Nanobody substitutions against a TNase-like domain

The target was a TNase-like domain-containing protein from Rhodospirillales.

Target sequence: MIDGDTIEIHGTRIRLFGIDAPEGRQLCKDASGKDYRCGQKAAFALADHIGAGTVSCDARDIDRYGRTVAVCHLGAEDLNAWMVAQGWAVAYRHYSKDYVQQEDTAKSAKLGVWAGSFEWPWDWRHNN

Starting nanobody, numbered sequentially along the chain: QVQLVESGGGLVQAGDSLRLACAASGITGPIEIFGWFRQAPGKEREYIARILISDGKTYYADSVKGRYTISRDNAKNTAYLQMNSLKPEDTANYYCAAVVRVRGSGIRIPPNYWGQGTQVTVSS

Structure prediction before any mutation:
């Protein structure tokens, strides 16, 4: 597991389609205003959720870095949607509106990064 | 094992055309995507084209749109890149990539593979 929107299994790196997670070095503020490594926590949440289960991915594209871009499932569960619904990724609206509803729900419930404050991952990448 | 081999590179004059081929061998499942990338000396690798095998939908980078055409021959497990109106700035190593489904217990992630590249040099 590299970060919350990229997984690696048997040497294959998969970028999760339509979502954007905090970078591995990115810090967020929790509900009490304290810094935490939200990118790392997002990656751990995904890894813990997968556990020993079988992940199946359907390819949607190859990105400019040569990674497969896919929607991944744990059984019937869409993991891309799960990441957004738990507040560990945001909907990447430039590429897809598929996950906007999950994002709205996570924001309203103050889950994951929505429990405090954070810089949007694409803005963080541009500023760091 | 899956291997991708590019061919068709070489030295050409500005304004010429060239057709690259990428042949896949050692396949145990269907190819899902073919892509073409290029890298000029001292520059980052550039994503230039890809084709989705299921429906034939294509993508082209703005730098090559209208001049390059990606296609495939499913019977030969081969992708092609037709490059027209070549310019000196198209000089690069051209790489093929493919996403290939591999069937296996507990592994349902289609791996990707890369060729070794073929050099295209366009002189003015």

All structures and effects on binding described here were computed, not measured.

Step 1. Ile33Ala in the binder's CDR1 was combined with Arg108Leu and Ile109Val in CDR3. Ile33 had rested against target Ala59, Asp61 and Ile62. Arg108 had lain along target Thr54 and Ser56, with a main-chain hydrogen bond to Cys57, and Ile109 had contacted target Ile9, Thr12, Ile14, Val55 and Cys57. Adding these substitutions was predicted to leave binding about the same, so the starting sequence remained the working design. The binder shifted: Ala33 kept only target Asp61, Val109 kept target Ile9 and Thr12, and Leu108 merely grazed the surface. Binder Tyr47 and Arg101 lost hydrogen bonds, while Arg50 and Leu52 gained packing that may have offset the losses.

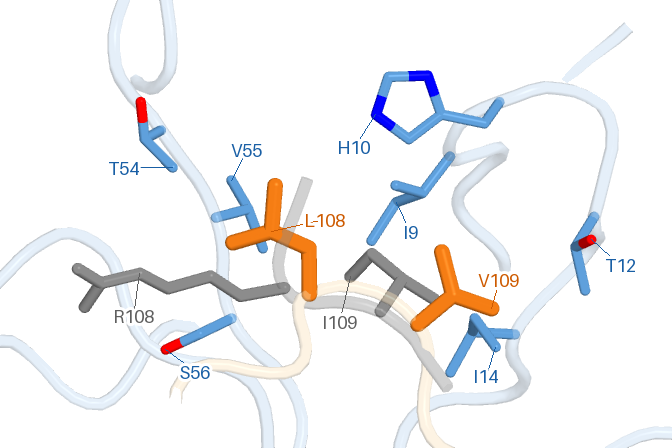
Ile109Val and Arg108Leu, with old side chains in gray, new ones in orange, and target residues including Ile9, Thr12 and Ser56 in blue. Dashes in these pictures mark polar contacts in a single prediction; the text goes by what most predictions agree on, which may be fewer bonds.

Step 2. Leu52Phe was tried in CDR2, where the leucine had only brushed target Arg60. Binding dropped, per the model, and leucine stayed. The variant could not be placed reliably on the target, so no contacts were available to explain the drop.

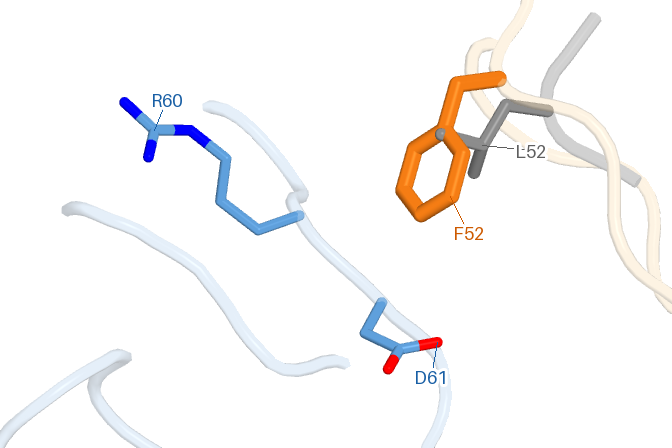
Leu52Phe beside target Arg60 and Asp61.

Step 3. Arg108Asn shortened the CDR3 residue that lay against target Thr54 and Ser56 and paired its backbone with Cys57. In predicted binding the variant outperformed the working design, and it took its place. Asn108 preserved the backbone pairing and the contact with target Ser56, and added a hydrogen bond to that serine. A short amide probably suited this small polar neighbor better than a long, flexible arginine did.

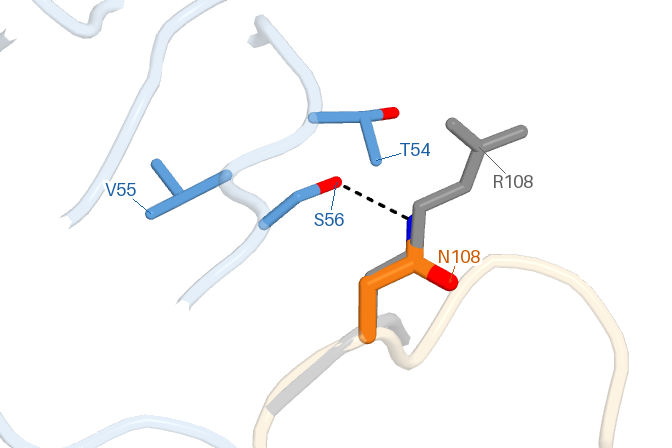
Arg108Asn with target Thr54, Val55 and Ser56.

Step 4. Leu52Phe was repeated, now alongside Asn108, with the leucine still at the fringe of target Arg60. The modelled complex was likely looser than with the working design, and the substitution was dropped. Again no dependable binding geometry emerged. The repeat suggested that an aromatic ring fitted poorly here, though it did not show why.

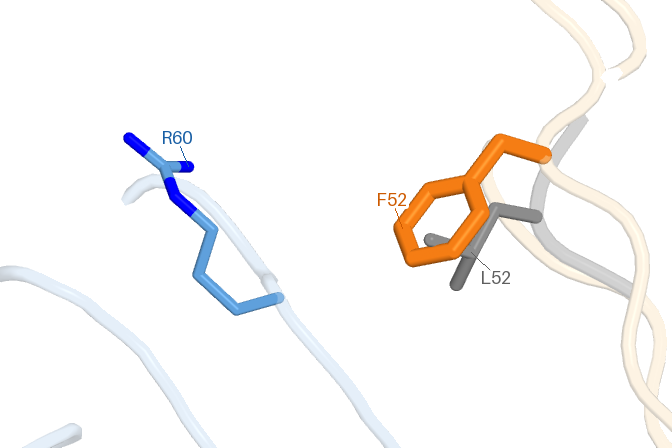
Leu52Phe near target Arg60.

Step 5. Arg101Gln removed a CDR3 charge. The arginine had formed a salt bridge with target Asp58 and a hydrogen bond to the backbone of Cys57. The resulting complex was predicted to be about as tight as before, and the working design kept arginine. Gln101 made no lasting contact with the target. The salt bridge therefore seemed to contribute little overall, as can happen when water competes for both charges.

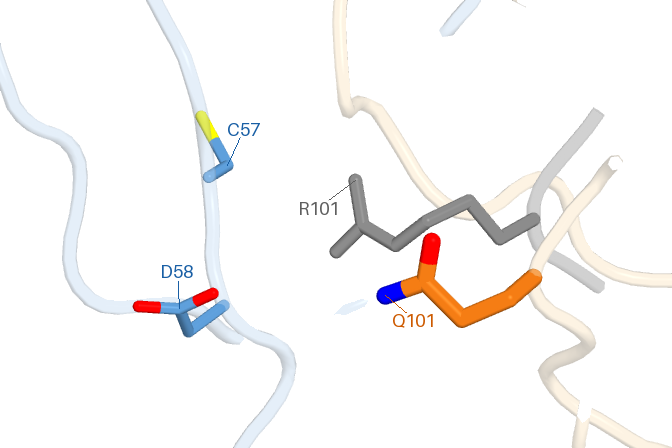
Arg101Gln with target Cys57 and Asp58.

Step 6. Arg101Phe put a nonpolar ring in place of the same arginine and its links to target Cys57 and Asp58. Binding of this variant was expected to be weaker than the working design's, and it was set aside. Phe101 found no stable partner on the target. Glutamine had lost the same contacts without penalty, so the ring's bulk or hydrophobicity was the likelier cause.

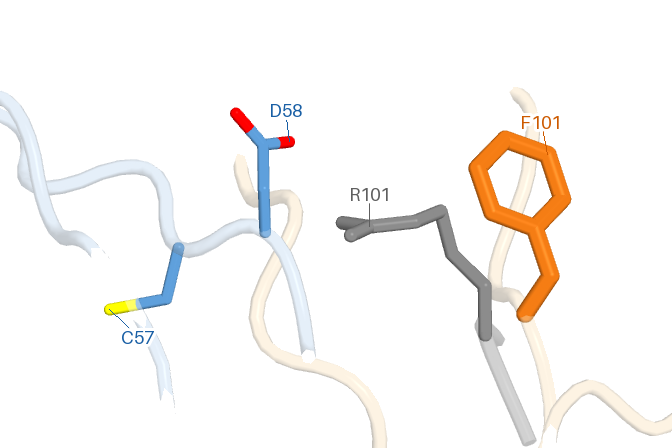
Arg101Phe with target Cys57 and Asp58.

Step 7. Leu52Tyr in CDR2 came with Val99Ala and Pro111Asp in CDR3. Val99 had sat against target Thr68, while Leu52 and Pro111 had only skimmed target Arg60 and Thr12, respectively. Adding the three was predicted to make binding far weaker, and none was kept. The model gave no trustworthy arrangement of the complex. Another ring at position 52, lost packing at 99 or a more flexible, newly charged loop could each have contributed.

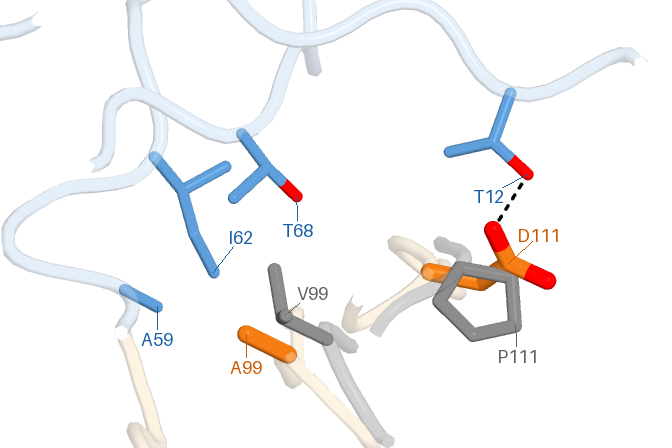
Val99Ala and Pro111Asp with target Thr12, Ala59, Ile62 and Thr68.

Step 8. Asn108Pro was tried at the CDR3 residue that hydrogen-bonded to target Ser56 and paired with the Cys57 backbone. Modelled binding fell, and asparagine stayed. Pro108 lay against target Thr54, Val55 and Ser56 but made neither hydrogen bond. Proline lacks both a backbone NH and a polar side chain, which probably explained the cost. Leu108 had also lost the pairing in step 1, but other substitutions and a shifted binder may have masked the effect there.

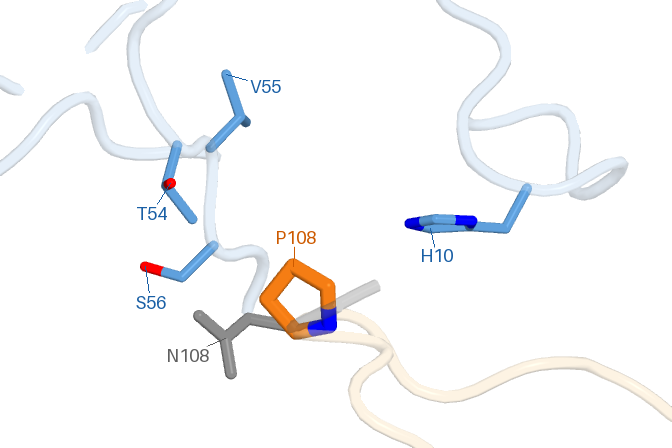
Asn108Pro with target His10, Thr54, Val55 and Ser56.

Step 9. Arg50His changed a CDR2 residue that formed a salt bridge with target Asp61 and touched Ile62. In predicted binding the variant roughly matched the working design, which was left unchanged. His50 hydrogen-bonded to target Asp61 and still touched Ile62. In the binder framework, Phe37 gained contact with target Gly66, while Tyr47 lost its hold on target Ile62. A hydrogen bond apparently could stand in for the salt bridge.

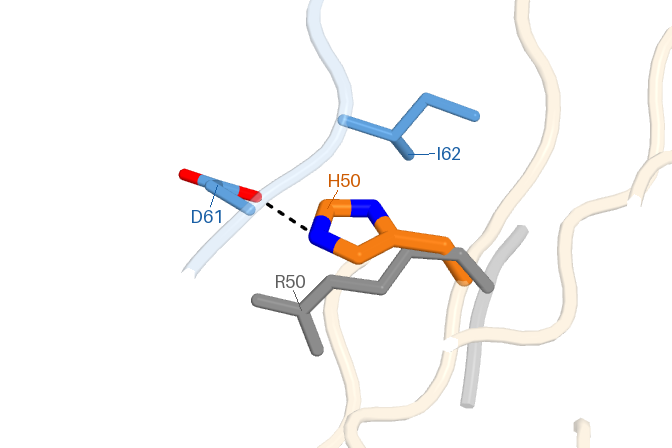
Arg50His beside target Asp61 and Ile62.

Step 10. Asn112Asp altered a CDR3 residue that hydrogen-bonded to the backbone of target Gly66. With it introduced, the computed verdict was impaired binding, and it was not carried forward. The binder's position was too uncertain for contacts to be read. One possibility was that aspartate, lacking asparagine's side-chain hydrogen-bond donor, left an unpaired charge against the target backbone.

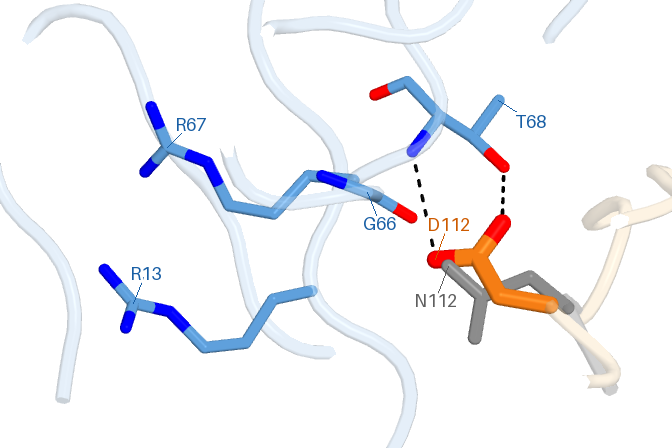
Asn112Asp with target Arg13, Gly66, Arg67 and Thr68.

Step 11. Arg101Tyr replaced the CDR3 arginine that engaged target Asp58 and the backbone of Cys57. The predicted complex was likely looser than with the working design, so arginine remained. Tyr101 kept a hydrogen bond to the target Cys57 backbone but had no salt bridge. Taken with the glutamine and phenylalanine results, this pointed to aromatic bulk as the problem, even when the ring carried a polar group.

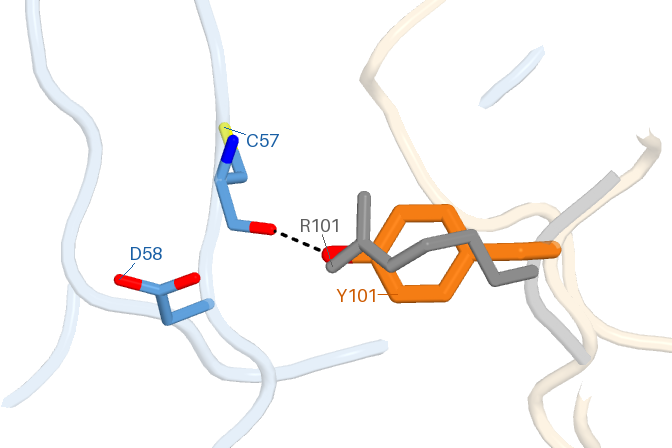
Arg101Tyr with target Cys57 and Asp58.

Step 12. Val99Leu enlarged by one carbon the CDR3 side chain that rested on target Thr68. For this variant, binding was expected to be far weaker than the working design's, and valine was retained. No reliable docked structure was obtained. So large an effect from so modest a change suggested a tight space, or a need for valine's beta-branched shape to support the base of the loop.

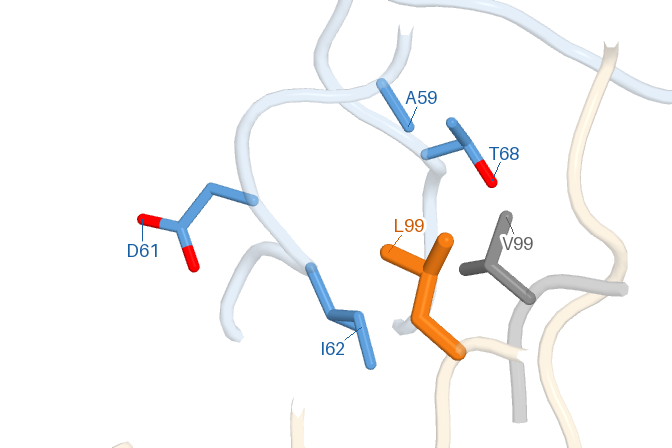
Val99Leu with target Ala59, Asp61, Ile62 and Thr68.

Step 13. Asn112Met exchanged the CDR3 amide bonded to the target Gly66 backbone for a longer, nonpolar side chain. Adding it was predicted to make binding tighter, and it entered the working design. Met112 gave up the hydrogen bond and spread across target Ile62, Gly66, Arg67 and Thr68, while binder Phe37 gained contact with Gly66. Covering this patch seemed to be worth more than the hydrogen bond, which also fitted the result with aspartate.

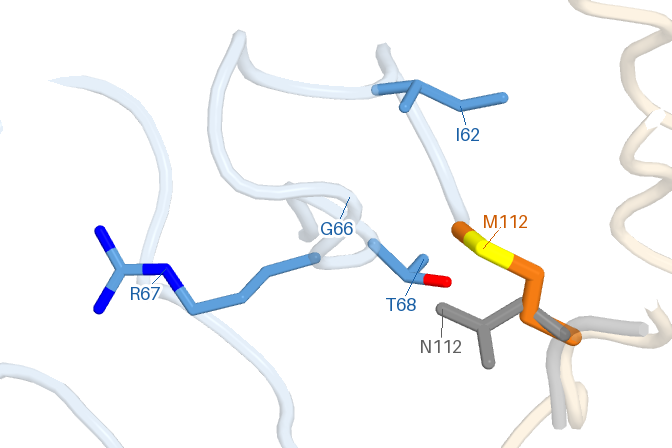
Asn112Met with target Ile62, Gly66, Arg67 and Thr68.

Step 14. Arg50Phe in CDR2 was tried with Val99Phe and Pro110Gly in CDR3. Arg50 had paired its charge with target Asp61, Val99 had touched target Ile62 and Thr68, and Pro110 had leaned on target Cys57. Binding dropped sharply, per the model, and the set was discarded. The complex was too poorly defined to show contacts. Given step 12, crowding at position 99 was plausible, but the lost partner for Asp61 or the flexibility of glycine could also have mattered.

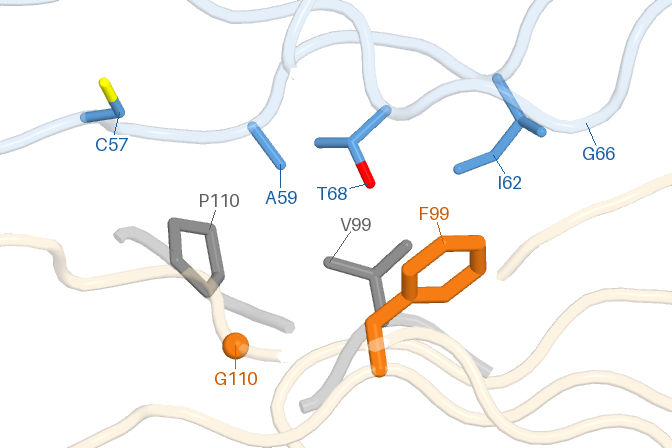
Val99Phe and Pro110Gly with target Cys57, Ala59, Ile62, Gly66 and Thr68.

Step 15. Arg101Gln, Ile107Val and Pro110Val were made together in CDR3. Arg101 had bonded to target Cys57 and Asp58, Ile107 had touched target His10, and Pro110 had rested on target Cys57. In predicted binding the set outperformed the working design, and all three were kept. Gln101 had no persistent contact, Val107 lay on target Thr54 and Ser56, and Val110 reached target Cys57, Ala59 and Thr68. Binder Asn108 traded its earlier contacts with target Ser56 for a backbone hydrogen bond, and gained hydrogen bonds to Asp58 and the Cys57 backbone. Binder Ile109 lost target Ile9. The loop probably fitted the target strand more closely, though no single substitution could be credited.

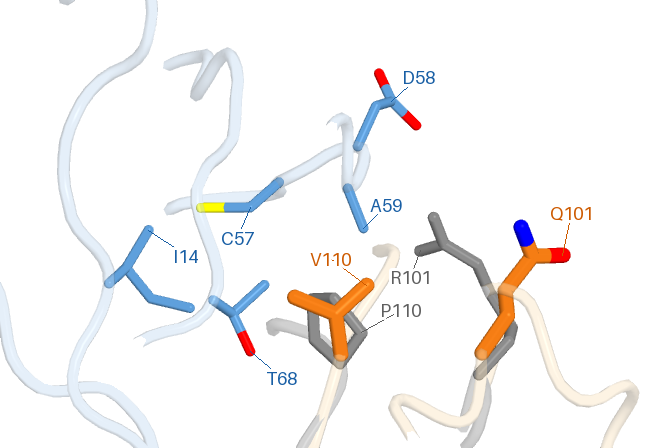
Pro110Val and Arg101Gln with target Ile14, Cys57, Asp58, Ala59 and Thr68.

The best design overall carried Arg101Gln, Ile107Val, Asn108 in place of arginine, Pro110Val and Asn112Met. It was predicted to bind far better than the starting nanobody, with a confidently modelled interface.

Final sequence: QVQLVESGGGLVQAGDSLRLACAASGITGPIEIFGWFRQAPGKEREYIARILISDGKTYYADSVKGRYTISRDNAKNTAYLQMNSLKPEDTANYYCAAVVQVRGSGVNIVPMYWGQGTQVTVSS

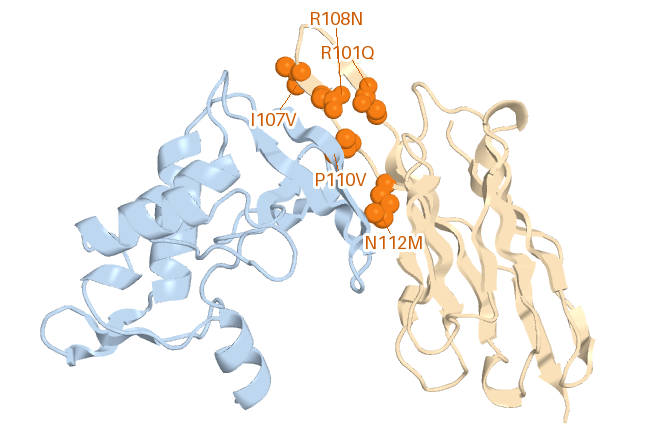
The whole final complex, with the target in pale blue, the binder in pale orange and side chains that differ from the start as orange spheres.

The predictions favored a binder that laid CDR3 along target residues Thr54 to Ala59 and covered the surface from Asp61 to Thr68. Binder position 108 was best served by a short amide with its backbone free to pair with target Cys57. Compact valines at 99, 107 and 110 supplied packing, and a flexible, nonpolar methionine at 112 covered the patch around target Ile62 and Gly66. Position 50 accepted either arginine or histidine as a polar partner for target Asp61. Binder Ile33 and Ile109 added nonpolar contacts. The framework contributed aromatic packing from Phe37, Tyr47 and Trp114, and hydrogen bonds to the target backbone from Arg45 and Tyr47, though these residues were never varied.

The predictions did not require a charge at binder position 101. They disfavored aromatic rings at 52 and 101, proline at 108, aspartate at 112 and, most strongly among the single substitutions, enlarging Val99 to leucine.